Tuning an antibody against a Hymenobacter sorting-domain protein

The starting design is an antibody Fv set against a secretion system C-terminal sorting domain-containing protein from Hymenobacter.

Target: METAKPSSDALKITLDTNPITKRLSVRTDSAGPTRVEINDADGRPVLTRDLITGNRAAVLDVSRLPTGQYIVQCSSGTRKGAKRLMLE

Starting design: VH: EVQLVESGGGVVQPGGSLRLSCVASGFTLSDSNMNWVRQAPGKGLEWVAFVSYDGKYKYYAESVRGRFTISRDDSKNTVFLQMDSLRPEDTAIYYCAKYPGEEEPGEERNVLDHWGQGTLVTVSS VL: QSALTQPASVSGSPGQSITISCTGTTSDVRYLINVSWYQQHPGKAPKAIIFDDDRRLSGISNRFSGSKFGNTASLTISGLQAEDEADYYCAAKAKLMQWLFGGGTKVTVL

Folding the sequences together gives this model.
């Protein structure tokens, strides 16, 4: 089975978590409208936000999410990206 | 105090046109995404249109696509809904509603947090 | 048919608690995360009361609470009062920046 080559259209995601305030900063390389979806380990979406300008960081309150591993998925137009998130 | 005041409703024949206005005060309109939501007499709420804070992105319900145009003039603190090719099923109270946007470096909120009192559009022959 | 299903009506006596359900029926609202709730008195505009499933907006009485289990969100009104008699709508975002509303629930007190 051939592994698909990553597209140059892949959305780049930067995550930064403040462990004191329990805030997650999400930044993408899209300037357009972007949907951010945090999924738990079972793939269930547990937090969803629409960003108005993707070149600014979105600050999300993750204090209610249990400790564990999550996947942050972002989509903007046809571009998509995902990044692992560990919350402590 | 955030206030949204809609105007421009009235009675129009099928196929006619109307332009609704929503005048905003008590917040920086150029920082806010804005929506129109309608409610037919005795019925529930139906989202109609969205315009981003910068005016670059606009979305429409399928029921109005190609007939309605949302726009904004931030110098007048006003959002518009141009309604063309009106049909009897467009009869409704039309509300302007604020989506919080990027006002604070805090979290984005998934809610239409302020609504105007609405303006009535009646499409009847 | 609404993509978010609510009962048409719910009633209760003053001082009781009532619960209004909101169930997603399409893939766009299958998980019902970030549900918002709106109260509408007769002849008035809707007023937001709950966002992000269970957060109250500023100035909203703690008698209003939201919750979610599975694919169903709930609005609970405790200590029911006459002024709570109104229509209630759940809503969620479906496509990017776009909203879907439930069909509404008429709450009758008494």
């Amino acid at each position: 089975m051939e592994t698909a080559k990553p597209s140059s259209d892949a959305l780049k995601i930067t995550l930064d978590t403040n462990p004191i305030t329990k805030r997650l900063s999400v930044r993408t390389d899209s300037a357009g409208p972007t949907r951010v979806e945090i999924n738990d380990a079972d793939g269930r979406p547990v937090l969803t936000r629409d960003l108005i300008t993707g070149n600014r960081a979105a600050v999300l309150d993750v204090s209610r999410l249990p400790t564990g591993q999550y996947i942050v998925q972002c989509s903007s137009g046809t571009r998509k990206g995902a990044k692992r998130l560990m919350l402590e | 105090e955030v206030q949204l005041v809609e105007s421009g409703g009235g009675v129009v024949q099928p196929g006619g046109s109307l332009r609704l206005s929503c005048v905003a005060s008590g917040f920086t309109l150029s920082d806010s995404n804005m929506n129109w939501v309608r409610q037919a007499p005795g019925k529930g709420l139906e989202w109609v249109a969205f315009v981003s804070y910068d005016g670059k992105y606009k979305y429409y319900a399928e029921s109005v696509r190609g007939r309605f145009t949302i726009s904004r003039d931030d110098s007048k603190n006003t959002v518009f809904l141009q309604m063309d090719s009106l049909r009897p099923e467009d009869t409704a109270i039309y509300y302007c509603a604020k989506y919080p946007g990027e006002e604070e470096p805090g979290e984005e909120r998934n809610v239409l947090d302020h609504w105007g009192q609405g303006t009535l559009v009646t499409v009847s022959s | 048919q609404s993509a978010l299903t609510q009962p048409a009506s719910v009633s209760g006596s003053p001082g009781q608690s009532i619960t209004i359900s909101c169930t997603g029926t399409t893939s766009d609202v299958r998980y019902l995360i970030n549900v918002s709730w709106y109260q509408q008195h007769p002849g008035k505009a809707p007023k937001a009361i709950i966002f992000d499933d269970d957060r109250r907006l500023s100035g909203i009485s703690n008698r209003f609470s939201g919750s979610k289990f599975g694919n169903t969100a709930s609005l609970t009104i405790s200590g029911l009062q006459a002024e709570d008699e109104a229509d209630y709508y759940c809503a969620a975002k479906a496509k990017l920046m776009q909203w879907l509303f439930g069909g509404g629930t008429k709450v009758t007190v008494l």

Binder residues are marked HC (heavy chain) or LC (light chain) and numbered sequentially along each chain; unmarked residues are the target's. CDR-L3 lies across Pro33, Arg35 and Asp50 through Ile52, while CDR-H2 also meets Ile52. CDR-L1 rests on Pro45 and Thr48, CDR-H3 reaches Arg49, and CDR-L2 forms salt bridges with Arg49, Asp61 and Arg64.

All structures and binding effects here come from computation rather than experiment. Each design is compared with the template, the best design so far.

In CDR-L2, LC Arg55 pairs with Asp61 but also lies against the like-charged Arg64. What does LC Arg55→Asn do?

Result: The ranking is about the same, and the template stays. The asparagine makes no lasting contact, so losing an attraction and a repulsion together may roughly cancel.

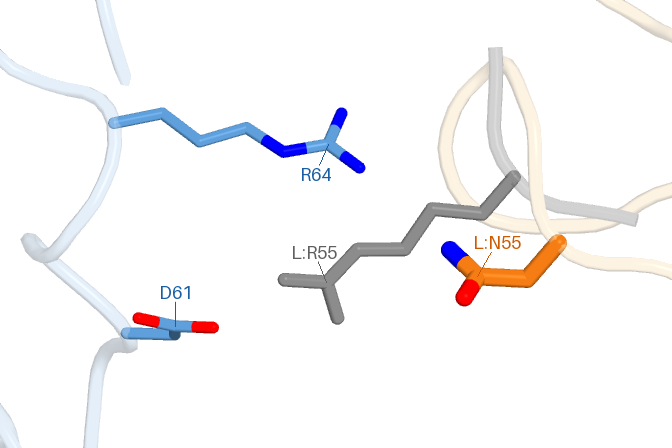
LC Arg55→Asn beside Asp61 and Arg64, with the old side chain gray, the new one orange and target residues blue. Here and below, any dashes link polar atoms that lie close in one sampled model; the text follows the consensus of the predictions, so the two can differ.

In CDR-L3, LC Met97 lies against Asp50, Leu51 and Ile52, with a backbone hydrogen bond to Asp50. How does LC Met97→Phe fare?

Result: It is predicted to improve binding and becomes the template. Phenylalanine keeps the same contacts, and HC Phe50 now meets Ile52. A rigid ring probably fills this largely hydrophobic spot better than a flexible chain.

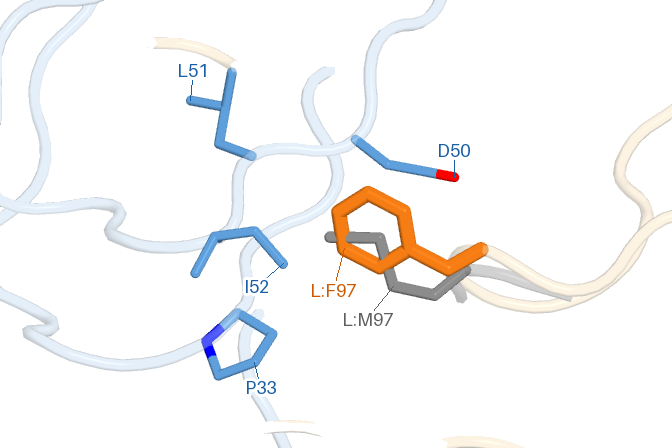
LC Met97→Phe with Pro33, Asp50, Leu51 and Ile52.

That ring sits beside an acid, Asp50, as well as Leu51 and Ile52. What follows from LC Phe97→Arg?

Result: The design ranks far lower, and no reliable pose emerges. Burying a charge against leucine and isoleucine probably costs more than Asp50 could repay.

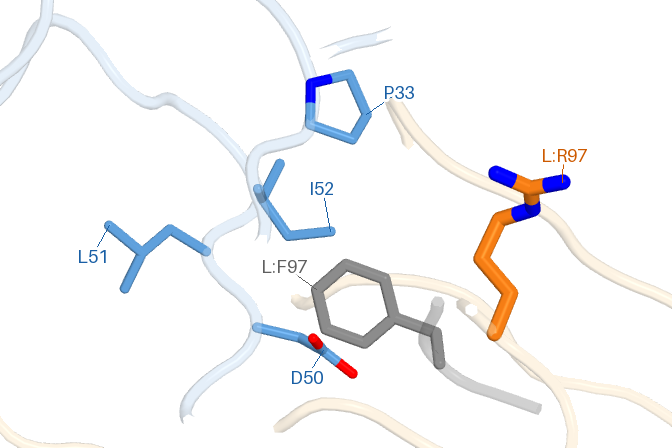
LC Phe97→Arg, overlaid on the earlier pose, with Pro33, Asp50, Leu51 and Ile52.

In CDR-L1, LC Ile33 touches Pro45, Leu47 and Thr48, while LC Phe97 covers Asp50 through Ile52. What about LC Ile33→Leu + LC Phe97→Met?

Result: The pair is expected to reduce affinity sharply. LC Leu33 misses Leu47, and the LC Asp52 salt bridge to Arg49 disappears. Methionine has already ranked below phenylalanine here, so it likely explains part of the drop.

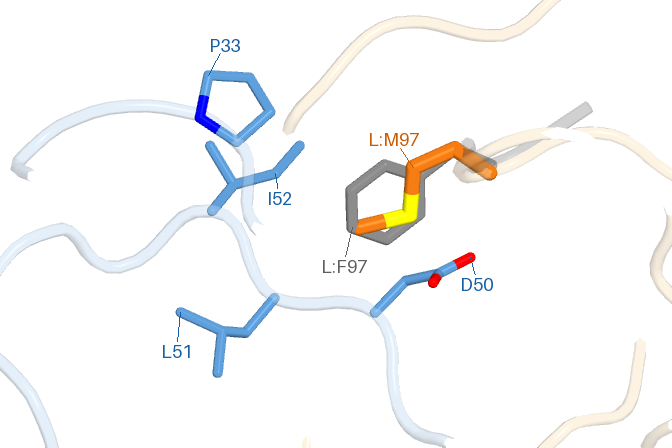
LC Phe97→Met with Pro33, Asp50, Leu51 and Ile52.

HC Tyr59 in CDR-H2 grazes Pro33, and LC Lys95 in CDR-L3 bonds to Arg35 through its backbone. How does HC Tyr59→Gly + LC Lys95→Arg compare?

Result: It comes out far behind in the prediction. The Arg35 bond survives, but HC Gly59 has no stable contact and LC Asp52 loses Arg49. Glycine may loosen its strand, though neither mutation can be singled out.

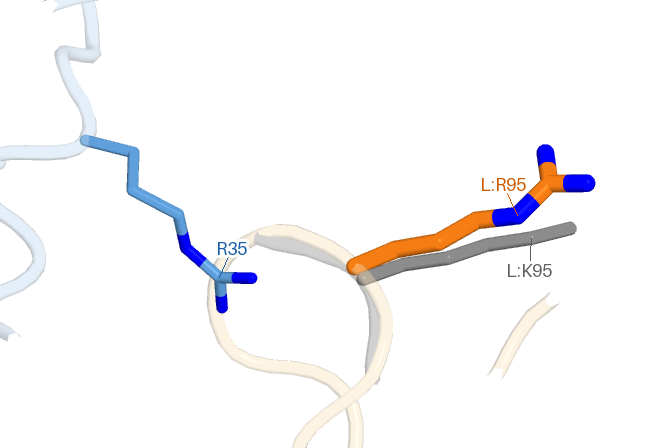
LC Lys95→Arg beside Arg35.

Next to LC Lys95 and its bond to Arg35, LC Leu96 nestles among Pro33, Arg35 and Asp50. What happens with LC Lys95→Asp + LC Leu96→His?

Result: This design underperforms in silico. Despite its complementary charge, LC Asp95 only brushes Arg35, and LC His96 retains Arg35 alone. The loop seems to depend more on close fit than on charge pairing.

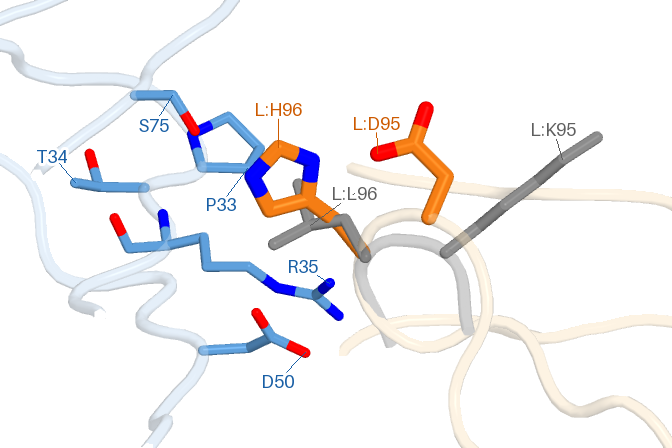
LC Lys95→Asp + LC Leu96→His with Pro33, Thr34, Arg35 and Asp50.

HC Tyr59 makes only glancing contact with Pro33. What is the effect of HC Tyr59→Ile?

Result: Predicted binding is essentially unchanged, and the template is kept. Isoleucine makes no steady contact, so the ring appears dispensable. The earlier glycine design presumably suffered from having no side chain here, from its partner mutation, or both.

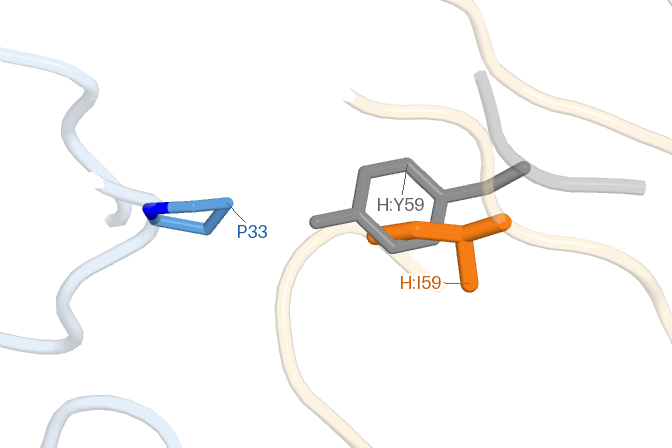
HC Tyr59→Ile near Pro33.

HC Ser52 in CDR-H2 touches Ile52, and LC Asp54 in CDR-L2 pairs with Arg64. Where does HC Ser52→Arg + LC Asp54→Tyr rank?

Result: It ranks lower, and the pose shifts. HC Arg52 bonds to the backbones of Ala31 and Ile52, but HC Tyr53 and HC Tyr57 slip off Ile52. LC Tyr54 merely leans on Arg64. The new bonds may not repay the lost packing and salt bridge.

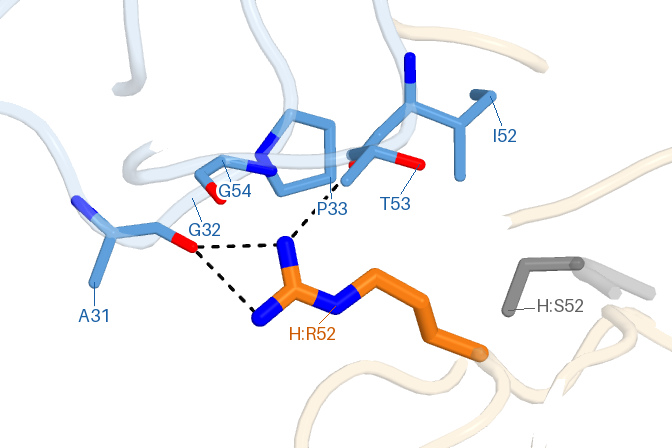
HC Ser52→Arg with Ala31, Pro33, Ile52 and Thr53.

HC Tyr53 rests on Ile52, while LC Lys95 holds Arg35 by its backbone. What does HC Tyr53→Ser + LC Lys95→Leu bring?

Result: It is predicted to impair binding. LC Leu95 preserves the backbone bond, but HC Ser53 falls out of contact and HC Phe50 also leaves Ile52. Uncovering Ile52 is a plausible cause, although the mutations are not separated.

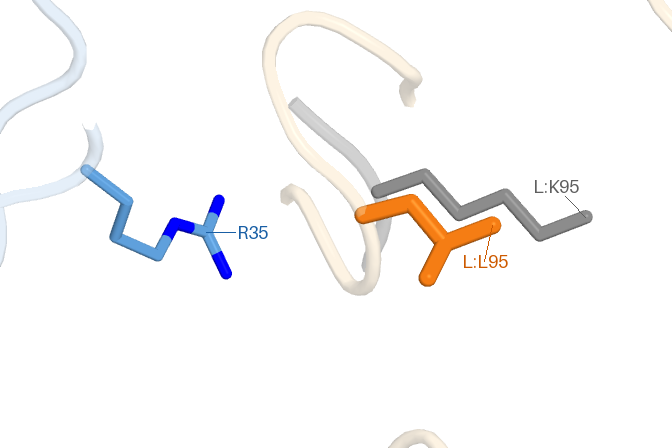
LC Lys95→Leu beside Arg35.

In the template's CDR-H3, HC Glu107 has no stable contact, and HC Glu108 makes a backbone hydrogen bond to Arg49. How does HC Glu107→Asp + HC Glu108→Thr do?

Result: It comes out ahead in the prediction and is the new template. HC Thr108 keeps the Arg49 bond, packs against Leu51 and Ala58, and bonds to the Val59 backbone. HC Asp107 stays unengaged. A compact side chain with both methyl and hydroxyl seems suited to these strands, though the credit belongs to the pair.

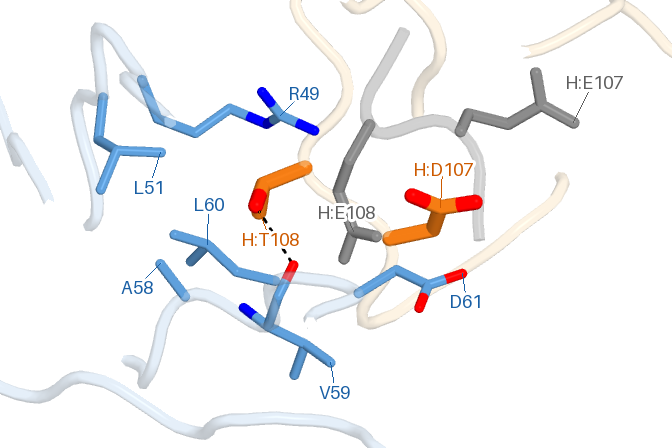
HC Glu107→Asp + HC Glu108→Thr with Arg49, Leu51, Ala58, Val59 and Asp61.

LC Leu96 spans Pro33, Arg35 and Asp50. What is expected of LC Leu96→Val?

Result: It is expected to reduce affinity. Valine, one carbon shorter, touches only Asp50, although LC Phe97 picks up Pro33. As with histidine, some of leucine's contacts vanish, suggesting that its particular reach and shape matter.

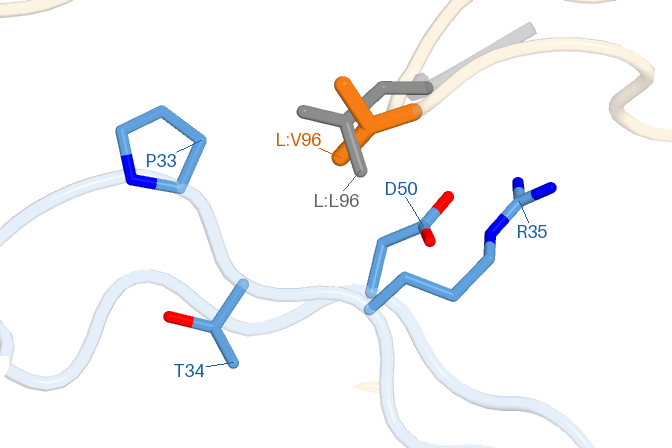
LC Leu96→Val with Pro33, Thr34, Arg35 and Asp50.

In CDR-L2, LC Asp52 forms a salt bridge with Arg49. How does LC Asp52→Phe compare?

Result: The design ranks lower. The ring lies against Arg49, and HC Thr108 loses Leu51. Aromatic rings can pair well with arginine, but here that appears a poor trade for an opposite charge.

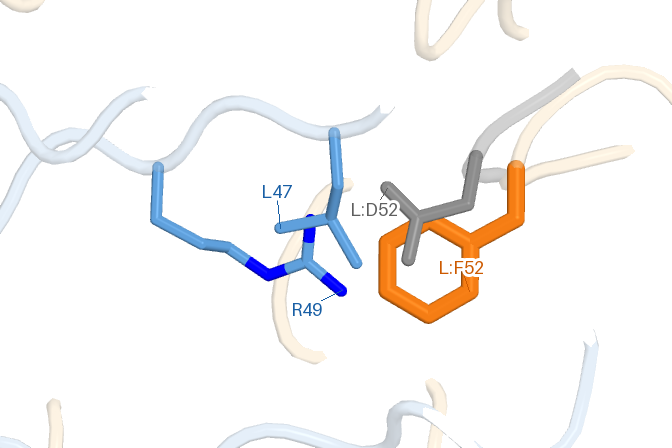
LC Asp52→Phe with Leu47 and Arg49.

HC Tyr59 skims Pro33, and LC Ala94 in CDR-L3 bonds to Arg35 through its backbone. What comes of HC Tyr59→Lys + LC Ala94→Glu?

Result: The pair underperforms in silico. HC Lys59 finds no partner, and LC Glu94 scarcely reaches Arg35, forfeiting the bond. Again an acid near Arg35 yields no salt bridge, though either mutation could be responsible.

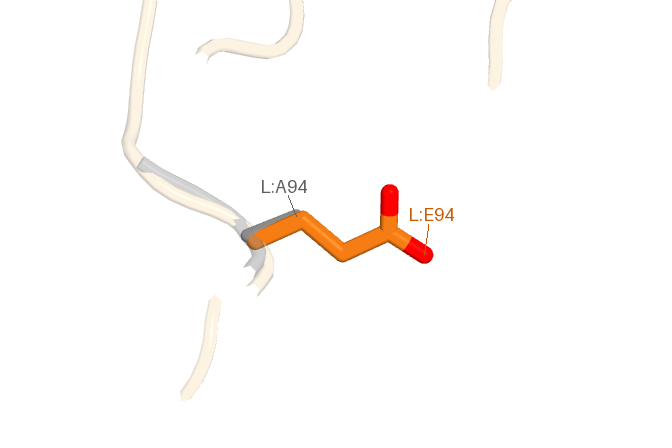
LC Ala94→Glu, with no target residue near enough to draw.

HC Tyr53 now both covers Ile52 and bonds to its backbone, while HC Thr108 engages Arg49, Leu51, Ala58 and Val59. What about HC Tyr53→Asp + HC Thr108→Leu?

Result: It comes out behind in the prediction. HC Asp53 loses contact, and HC Leu108, bulkier and lacking a hydroxyl, holds only Arg49. Both losses probably contribute.

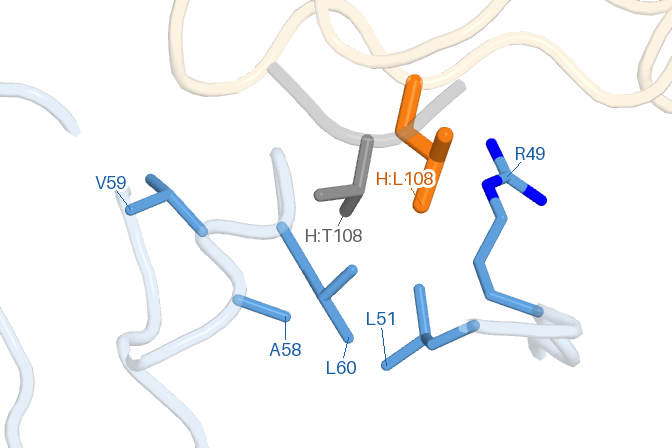
HC Thr108→Leu with Arg49, Leu51, Ala58 and Val59.

LC Asp52 is still paired with Arg49. How does LC Asp52→Leu fare?

Result: It is predicted to impair binding. Leucine makes no lasting contact, and new CDR-H3 contacts with Leu51, Thr53 and Arg56 apparently do not compensate. Both hydrophobic replacements point to the value of an acid here.

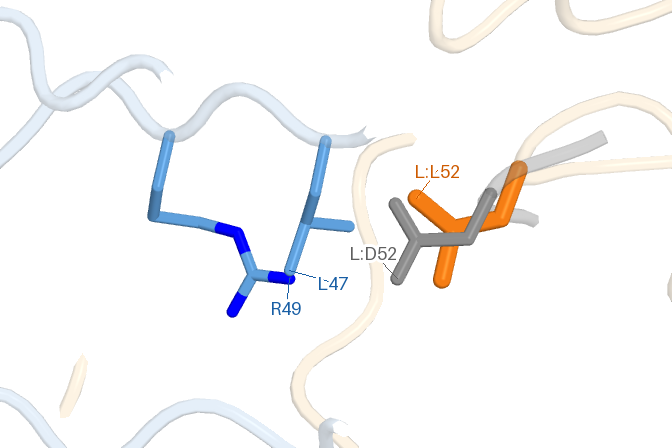
LC Asp52→Leu with Leu47 and Arg49.

In CDR-H3, HC Glu104 and HC Pro105 have no steady hold on the target. What does HC Glu104→Val + HC Pro105→Asp do?

Result: It is expected to enhance affinity and becomes the template. HC Val104 remains free, but HC Asp105 and HC Gly106 bond to Arg23 through their backbones. HC Glu103 meets Val59, and HC Asp107 gains a salt bridge to Arg49. Replacing proline may let the loop settle closer, though neither mutation is tested alone.

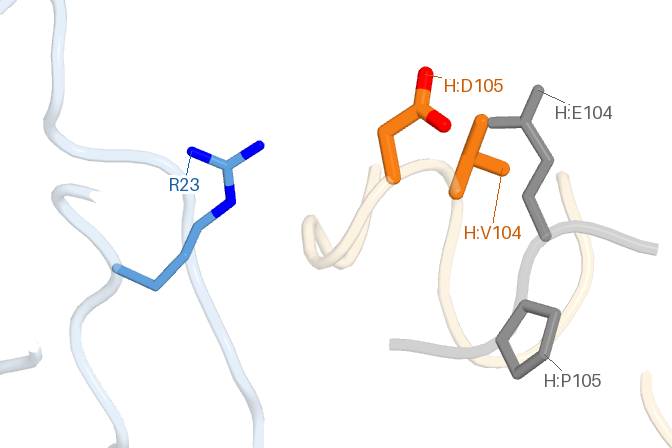
HC Glu104→Val + HC Pro105→Asp near Arg23, with the old binder overlaid on the new pose.

This last template is the best design overall. It carries LC Met97→Phe + HC Glu104→Val + HC Pro105→Asp + HC Glu107→Asp + HC Glu108→Thr, ranks far higher than the start, and has a confidently predicted interface.

Final design: VH: EVQLVESGGGVVQPGGSLRLSCVASGFTLSDSNMNWVRQAPGKGLEWVAFVSYDGKYKYYAESVRGRFTISRDDSKNTVFLQMDSLRPEDTAIYYCAKYPGEEVDGDTRNVLDHWGQGTLVTVSS VL: QSALTQPASVSGSPGQSITISCTGTTSDVRYLINVSWYQQHPGKAPKAIIFDDDRRLSGISNRFSGSKFGNTASLTISGLQAEDEADYYCAAKAKLFQWLFGGGTKVTVL

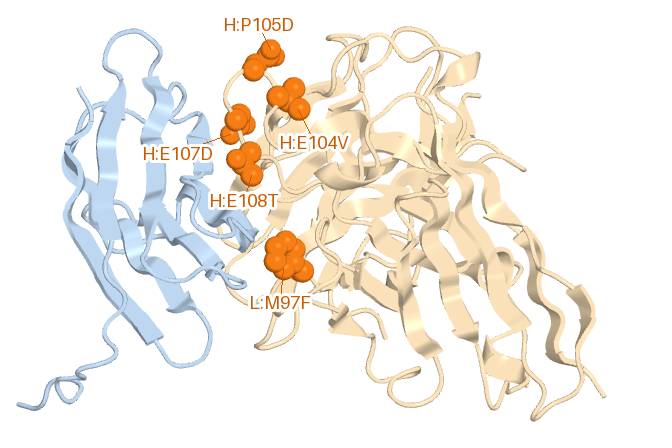
The final complex, target pale blue and binder pale orange, with side chains that differ from the start as orange spheres.

The predictions favor hydrophobic cover for Leu51, Ile52 and Pro33: phenylalanine at LC 97, leucine at LC 96 and, less certainly, the aromatic rings of CDR-H2. They favor an acid at LC 52 facing Arg49, and backbone hydrogen bonds from CDR-L3 to Arg35 and Asp50. On the evidence of paired mutations, they also favor a small hydroxyl-bearing residue at HC 108 and a CDR-H3 that reaches Arg23, Arg49 and Val59.

LC 55 tolerates asparagine, and HC 59 isoleucine. The predictions argue against arginine at LC 97, a shorter side chain at LC 96 and hydrophobic residues at LC 52. Designs that strip the ring from HC 53 or add acids at LC 94 or LC 95 also rank lower, though each carries a second mutation.